# Side-chain choices for a minibinder against a HigA2-like protein

The target was a HigA2-like helix-turn-helix domain-containing protein from Alphaproteobacteria, possibly a single domain of it. Its binding site was a mostly helical surface, with hydrophobic side chains bordered by charged ones.

Target sequence: MSNIDFEESSGNVFEDLGFDSVTADRLTHKAELVGVLHRLQQERDLSQVAFSRLVGIPQPRLSKLYSGKIAGMSTDKLLDAIAKLGGHVTIRVEPHPAPAVAGRVEMELA

Starting binder, 79 residues: SPSDEDLTFVAIQRGNEIDIRPAAGGPVLLRVRFSKEMERPDISLIDRPGLERLSPRQVIDVVELAVISGKLAIWEARR

Folding the sequences together gives this model.
Amino acid sequence: MSNIDFEESSGNVFEDLGFDSVTADRLTHKAELVGVLHRLQQERDLSQVAFSRLVGIPQPRLSKLYSGKIAGMSTDKLLDAIAKLGGHVTIRVEPHPAPAVAGRVEMELA
Amino acid sequence: SPSDEDLTFVAIQRGNEIDIRPAAGGPVLLRVRFSKEMERPDISLIDRPGLERLSPRQVIDVVELAVISGKLAIWEARR
Repeated sequence: MSNIDFEESSGNVFEDLGFDSVTADRLTHKAELVGVLHRLQQERDLSQVAFSRLVGIPQPRLSKLYSGKIAGMSTDKLLDAIAKLGGHVTIRVEPHPAPAVAGRVEMELA
Repeated sequence: SPSDEDLTFVAIQRGNEIDIRPAAGGPVLLRVRFSKEMERPDISLIDRPGLERLSPRQVIDVVELAVISGKLAIWEARR
């Protein structure tokens, strides 16, 4: 008997593997912020060393972030790094009308 | 610190798909599908038993590599 070897309909792999929605959003968005950081490095055509100095993240840490090892990096530090590059970060909090319903955290790149 | 704390995964792009698997070899764990119109990559579980054998830290690492790789691929497709 073979296992099903593909996809699932939730749209978030962390949820598919048993993480709650808030945790899954947080983990996904942290990875997306690392992607933004990498994109900004590439757009500025900077070496990883020069970029490290600009954003205040040691180069060995940047290398690990880009390979997916991001659990030890805080979202605050990633937002700080983006701001040091001249990025504008806007946080909009919209109260959910239904109490007890967990909200979602979304990120949109302008 | 212990030598196997840093299991390494790789992202291999083939067209509009990216395969995520252990760098040392092994089956594809996740597959990322993307296009320039997407806000987020579509990530599929390919080898769920393989994923379930990973530690929680390793699961986070491999899924976050899939997210990062897919997001960068969307950005590259939009350029």

All structures were computed, and each change in binding reflects how a prediction model rated the variant's interface, not a measurement.

The binder initially laid its second helix across target F14, A31 and I70 and onward to target R39, while its fourth strand met target V13 and L17. This design served as the first running best. Replacement positions always refer to the binder.

## The second helix and its surroundings

Variant 1 combined L to V at position 45, I to W at 60, D to N at 61 and L to N at 72. It underperformed badly in silico. Binder I60 had rested against target F14, F19 and L27, where tryptophan may have been too bulky, and asparagine removed the charge that D61 had paired with target K69. The variant could not be placed reliably, and no single replacement could be blamed.

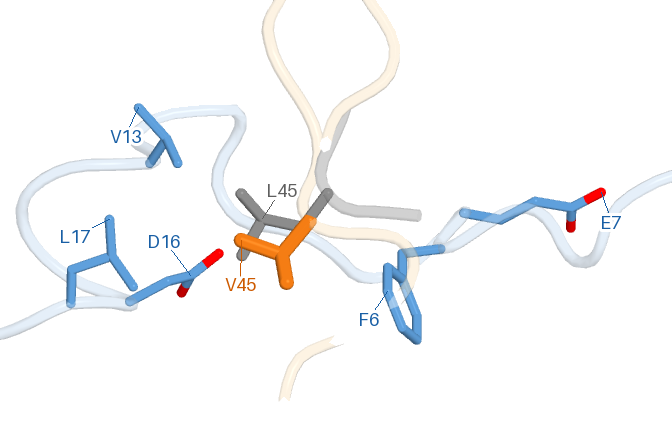
L to V at position 45 near target E7, V13 and L17, with the old side chain in gray, the new one in orange and target residues in blue. Each close-up shows one of several predicted models, with close polar atoms joined by dashes; the discussion ignores those that don't recur across predictions.

Variant 2 made one replacement, D to E at position 61, and predicted affinity decreased sharply. The aspartate had formed a salt bridge with target K69. Glutamate keeps the charge but adds a methylene group, and without a dependable model of the complex, so large a loss remained unexplained.

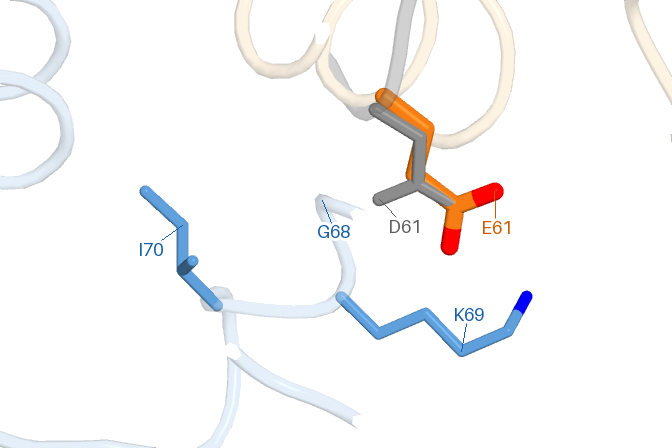
D to E at position 61, beside target G68, K69 and I70.

Variant 3 carried E to D at position 5, D to E at 6, L to Y at 45 and D to Y at 61. Computed binding went far down. The two loop residues had made little contact, whereas binder L45 had leaned on target L17 and D61 on target K69. The bulky tyrosines were therefore the likelier causes, though no trustworthy pose emerged to confirm this.

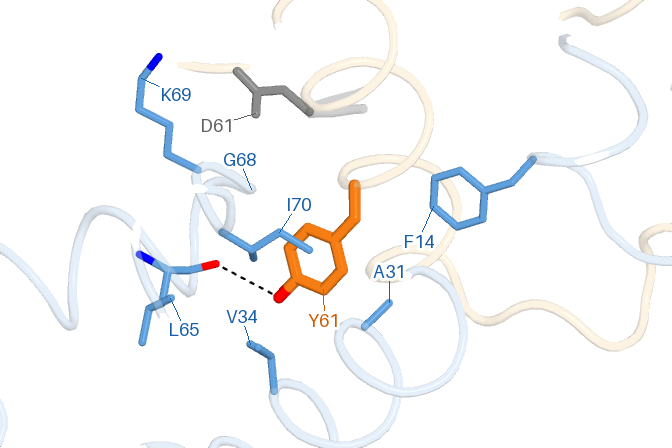
D to Y at position 61, with target F14, G68, K69 and I70.

With I to R at position 68, variant 4 greatly underperformed the running best in silico. The isoleucine had sat against target A31 and V34. Burying a long, charged side chain on this nonpolar patch would probably be costly, although the variant's placement was uncertain.

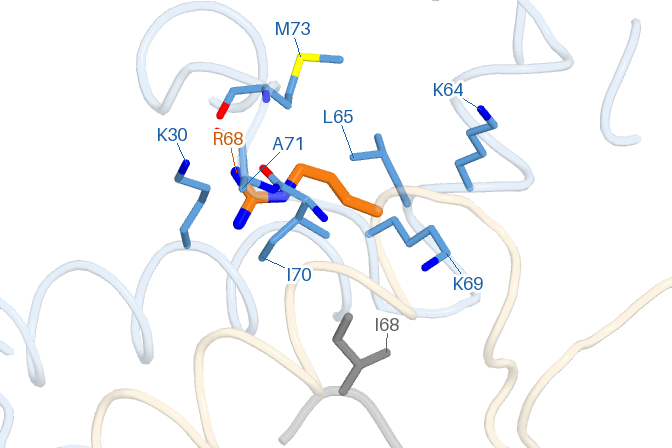
I to R at position 68, overlaid on the earlier pose, with target K30, L65 and I70.

Variant 5 introduced I to Y at position 46, R to K at 48, D to I at 61 and V to L at 63. Predicted affinity decreased steeply. Binder I46 had touched target F6, R48 had hydrogen-bonded to the backbone of target D16, and V63 had fitted against target V13 and F14. Disturbing these contacts, or the salt bridge at 61, could have contributed, but no reliable arrangement was found.

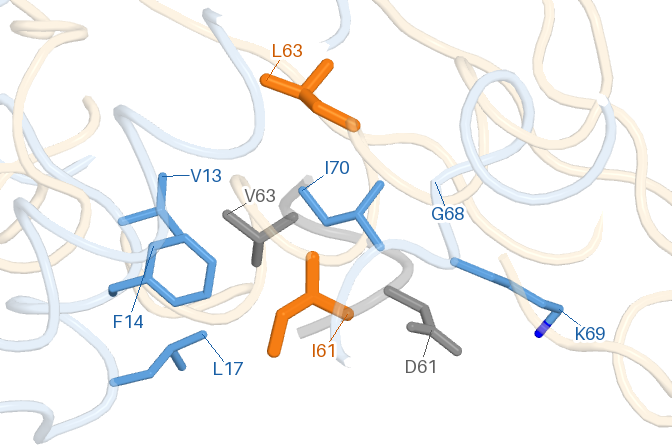
V to L at position 63 and D to I at 61, overlaid on the earlier pose, with target V13, F14 and K69.

In variant 6, the replacements were R to K at position 40, I to L at 46, I to F at 60 and E to A at 64. Computed binding went down heavily, leaving the starting design as the running best. Binder R40 had paired with target E32, and both I60 and E64 had contacted target F14. The new complex was too uncertain to separate these effects.

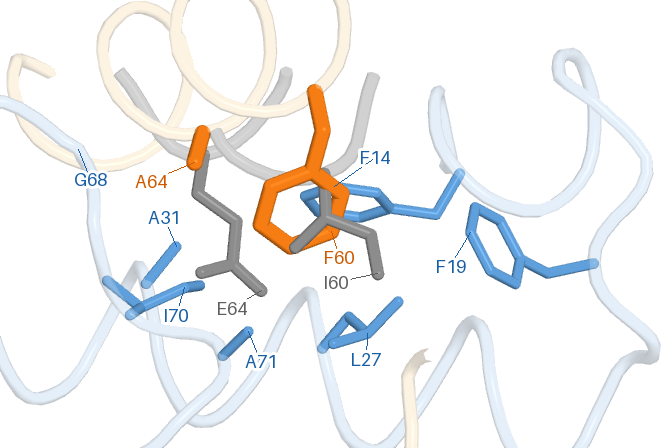
I to F at position 60 and E to A at 64, among target F14, F19, L27 and I70.

Variant 7 took E to A at position 64 alone. It outperformed the starting design by a wide margin in silico and became the running best. Glutamate had pressed against target F14, A31 and I70 with no salt bridge to offset its charge, whereas alanine nestled against target G68 and I70. This spot apparently suited a small, uncharged residue. The result also pointed to the other replacements in variant 6 as the source of its loss.

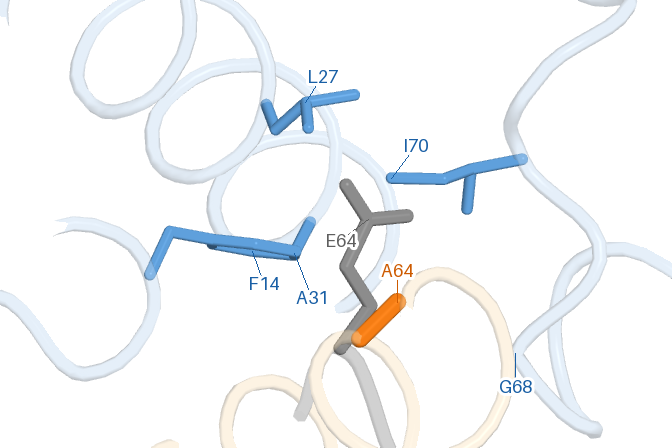
E to A at position 64, with target F14, A31, G68 and I70.

## The fourth strand and the end of the second helix

Variant 8 changed L to P at position 45, and predicted affinity increased, so proline was carried forward. In the running best, the leucine had only grazed target F6 and E7, while proline settled on target V13. The binder also shifted, bringing its I60 against target I70 and A71 and costing its W75 a hydrogen bond to target E43. Proline restricts the backbone, and the gain may have come from this reseating as much as from the local contact.

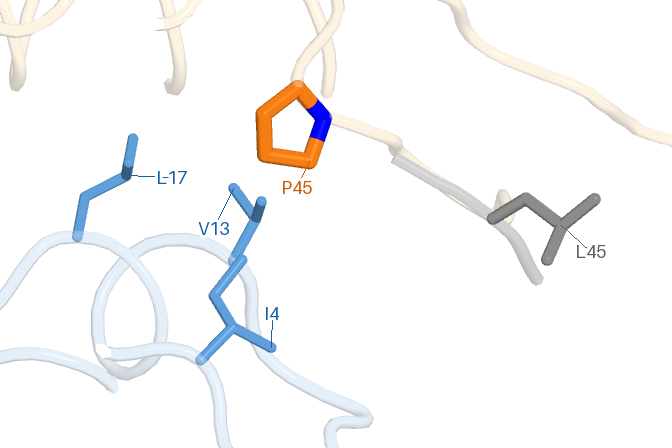
L to P at position 45, with the old binder overlaid on the new pose, near target I4, V13 and L17.

After W to L at position 75 in variant 9, computed binding held about level, and tryptophan was retained. Leucine still reached target V36, R39 and L109, though no longer G35. Binder E76 gained a hydrogen bond to target Q42, while P45 lost its contact with target V13. A smaller hydrophobic residue seemed able to do much of the ring's work.

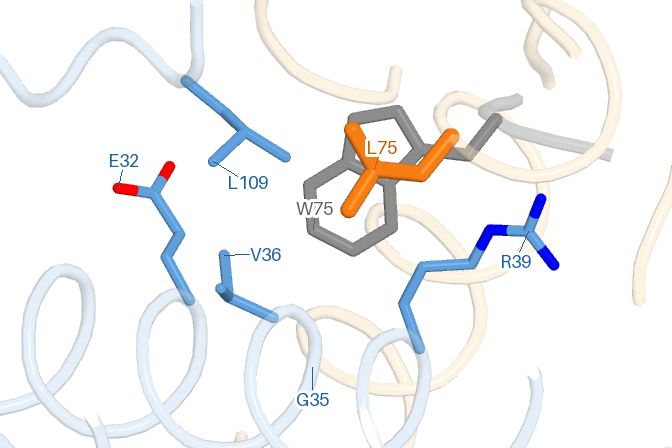
W to L at position 75, facing target G35, V36, R39 and L109.

## Around the target's K69 loop and V13

Variant 10 brought together E to A at position 5, D to E at 61, V to A at 62 and A to S at 64. Predicted affinity was essentially unchanged, and the running best stood. Serine kept alanine's contacts with target G68 and I70, consistent with a preference for small residues, and positions 5 and 62 stayed off the interface. Binder E61 maintained the salt bridge to target K69. The replacement that had been so costly in variant 2 was thus tolerated in this background.

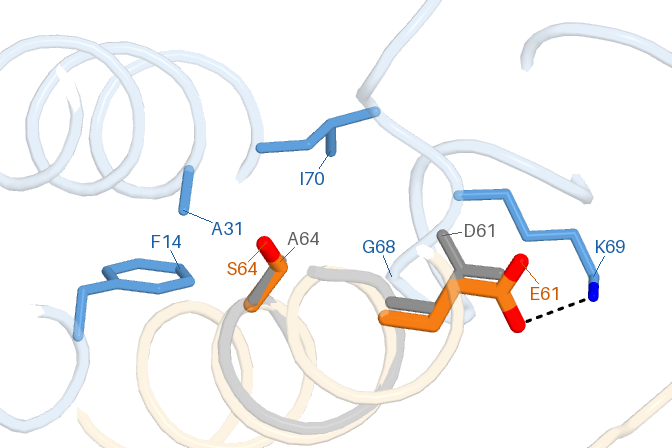
D to E at position 61 and A to S at 64, beside target G68, K69 and I70.

Variant 11 combined T to D at position 8, Q to R at 13, P to F at 45 and I to A at 46. It underperformed severely in silico. None of the new residues held a steady contact. The binder moved, and its R40 parted from target E32 and its I43 from target V13, while its I74 came to lie on V13. Of the replaced residues, only proline had been properly seated on the target, making phenylalanine a plausible but unproven cause.

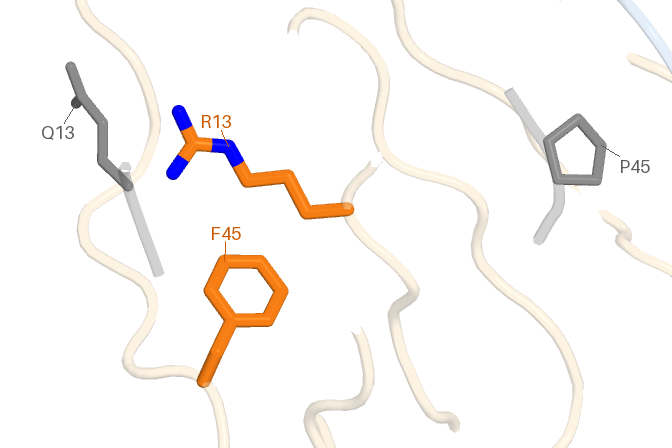
P to F at position 45 and Q to R at 13, with the old binder overlaid on the new pose.

Variant 12 carried E to A at position 5, L to R at 7, P to E at 49 and D to S at 61. Computed binding stayed much the same, and nothing was carried forward. Target K69 lost both its salt bridge with binder position 61 and its backbone hydrogen bond with position 7, while binder R40 gained a hydrogen bond to the backbone of target M107. The lost links appeared either dispensable or compensated.

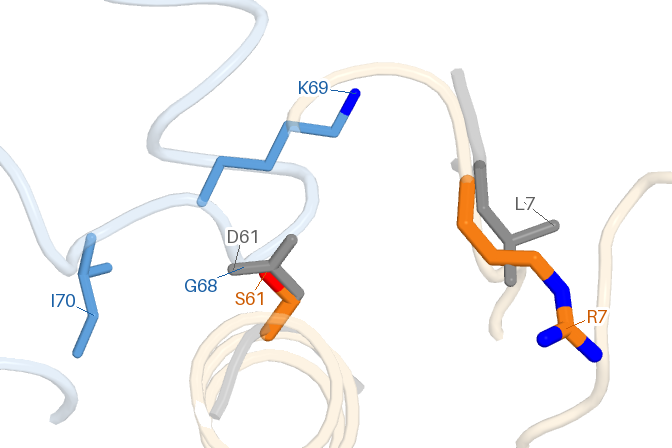
D to S at position 61 and L to R at 7, with target G68, K69 and I70.

## The target's E32 and K69 flanks

Variant 13 introduced T to D at position 8, V to K at 59, V to I at 67 and K to L at 71. Predicted affinity increased, and all four entered the running best. Binder D8 formed a salt bridge with target K69, which threonine had only brushed, and D6 joined it. Isoleucine at 67 reached target T28 as well as A31. Leucine at 71 lay against target E32 and L109, where lysine had made no lasting contact, and binder K59 kept valine's contacts with target L17 and F19. Both fuller packing and charge pairing may have helped, but neither was tested separately.

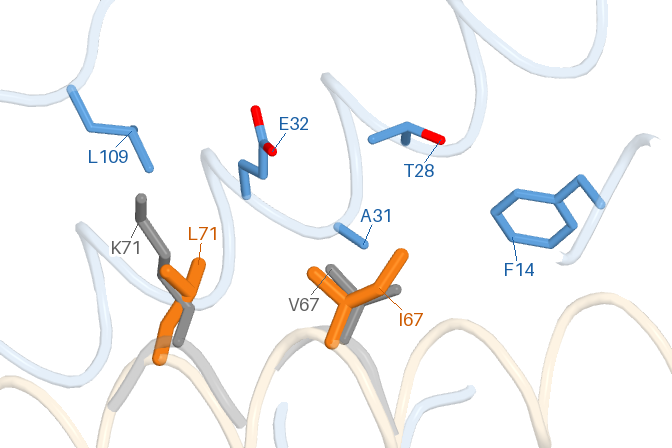
V to I at position 67 and K to L at 71, with target T28, A31, E32 and L109.

Variant 14 made the replacements D to G at position 6, R to Y at 40, L to M at 51 and D to M at 61. It roughly matched the running best in silico and was not kept. Positions 6 and 61 lost their salt bridges to target K69, and tyrosine exchanged arginine's salt bridge with target E32 for a hydrogen bond and packing. Binder M51 still touched target L17. Salt bridges compete with hydration, which may explain the small net effect.

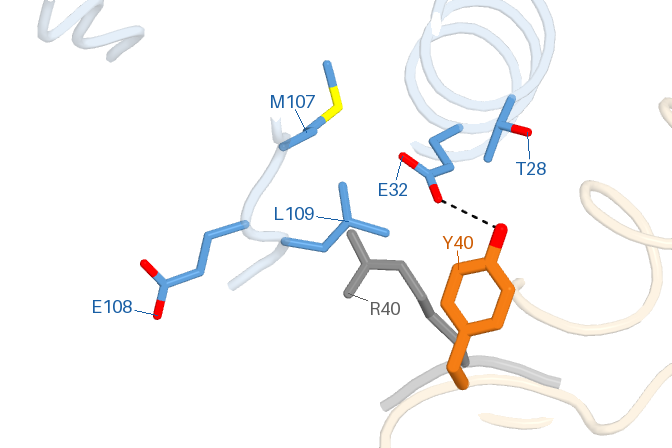
R to Y at position 40, near target E32, M107 and L109.

Variant 15 isolated D to S at position 61, and predicted affinity barely moved. Serine only skimmed target S67, G68 and K69, giving up the salt bridge. Aspartate remained in the running best, but its charge seemed unnecessary in this setting.

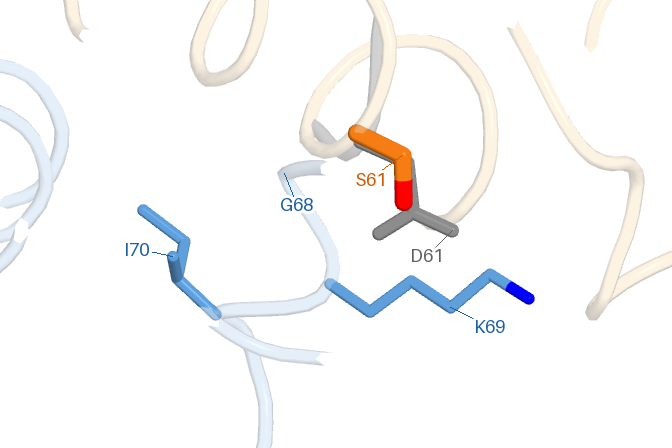
D to S at position 61, next to target G68, K69 and I70.

Computed binding for variant 16, with L to S at position 65, was also about unchanged. Leucine had rested on target S67, whereas serine made only glancing contact with target S67 and G68. A leucine against such a small polar residue probably buried little hydrophobic surface. The running best stayed as it was.

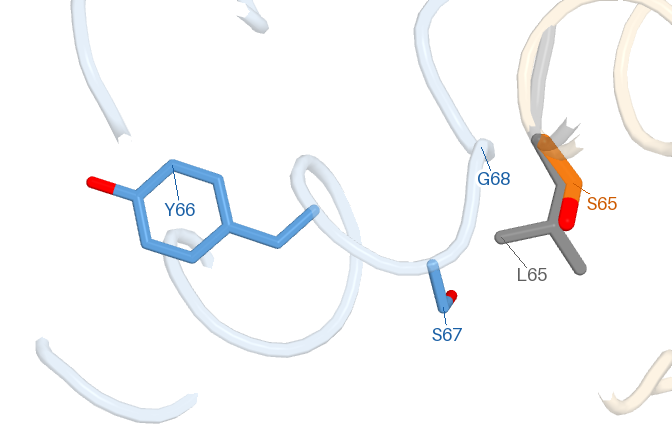
L to S at position 65, beside target Y66, S67 and G68.

## The target's V13 and R39 patches

Variant 17 changed P to L at position 45 and performed on a par with the running best in silico, so proline stayed. By now proline only brushed target D16. Leucine contacted target V13 and D16, and binder R48 regained its hydrogen bond to the backbone of target D16. Proline's advantage in variant 8 apparently depended on the surrounding sequence and pose.

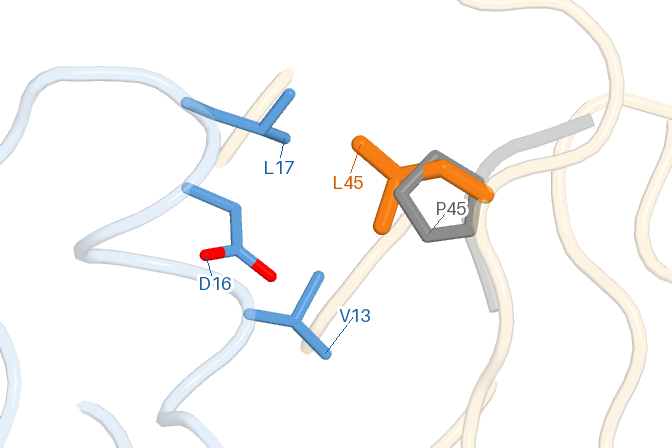
P to L at position 45, with target V13, D16 and L17.

Variant 18 combined D to W at position 8, V to F at 63, L to S at 72 and W to F at 75. Computed binding went down, and the variant was set aside. Tryptophan at 8 spread over target K64, S67 and K69, but the salt bridges from positions 6 and 8 disappeared. Binder F63 added target L17 to its neighbors. Serine at 72 traded packing against target H38 and R39 for a hydrogen bond to H38, and F75 kept target R39 but lost G35 and V36. Thinner coverage of this target helix was one possible cause among several.

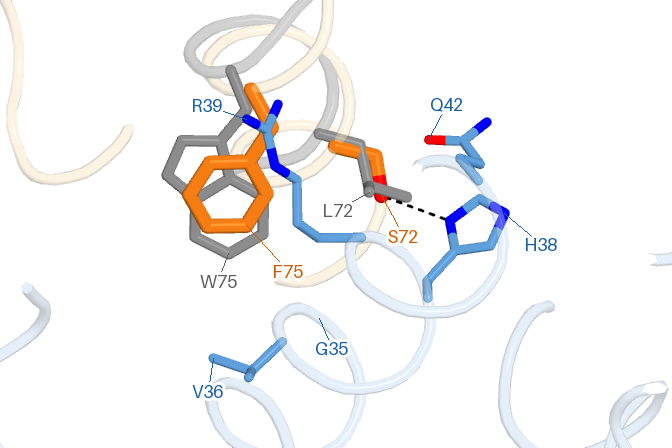
W to F at position 75 and L to S at 72, facing target G35, V36, H38 and R39.

## What the target wants from a binder

The best design overall was variant 13, which far outperformed the start in silico and had a confidently modelled interface. It carried D8, P45, K59, A64, I67 and L71.

Final sequence: SPSDEDLDFVAIQRGNEIDIRPAAGGPVLLRVRFSKEMERPDISPIDRPGLERLSPRQKIDVVALAIISGLLAIWEARR

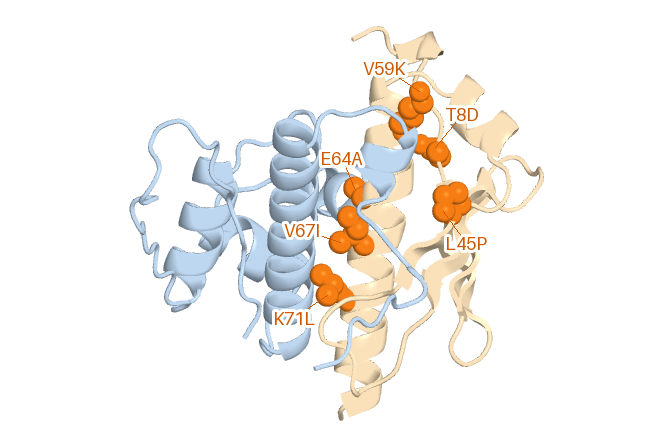
The final complex, with the target in pale blue, the binder in pale orange and side chains that differ from the start as orange spheres.

The predictions favored a largely nonpolar face on the binder's second helix. The clearest preference was for a small, uncharged residue at position 64, against target G68 and I70. Around it, binder I60, V63, I67 and I68 covered the patch formed by target V13, F14, F19, L27, A31 and V34. Binder L71, L72 and W75 extended the packing toward target L109 and R39, with leucine serving about equally at 75.

At the edges, the favored design placed acidic residues near target K69 and arginine near target E32, although several of these salt bridges could be lost at little predicted cost. Position 45 accepted proline or, depending on context, leucine. Positions 61 and 65 tolerated serine in the best design.

The predictions argued most directly against charge in the nonpolar center, namely glutamate at 64 or arginine at 68. Aromatic residues at 45, 60 or 63 and small polar ones at 72 also warranted caution, though they were only ever tested alongside other replacements.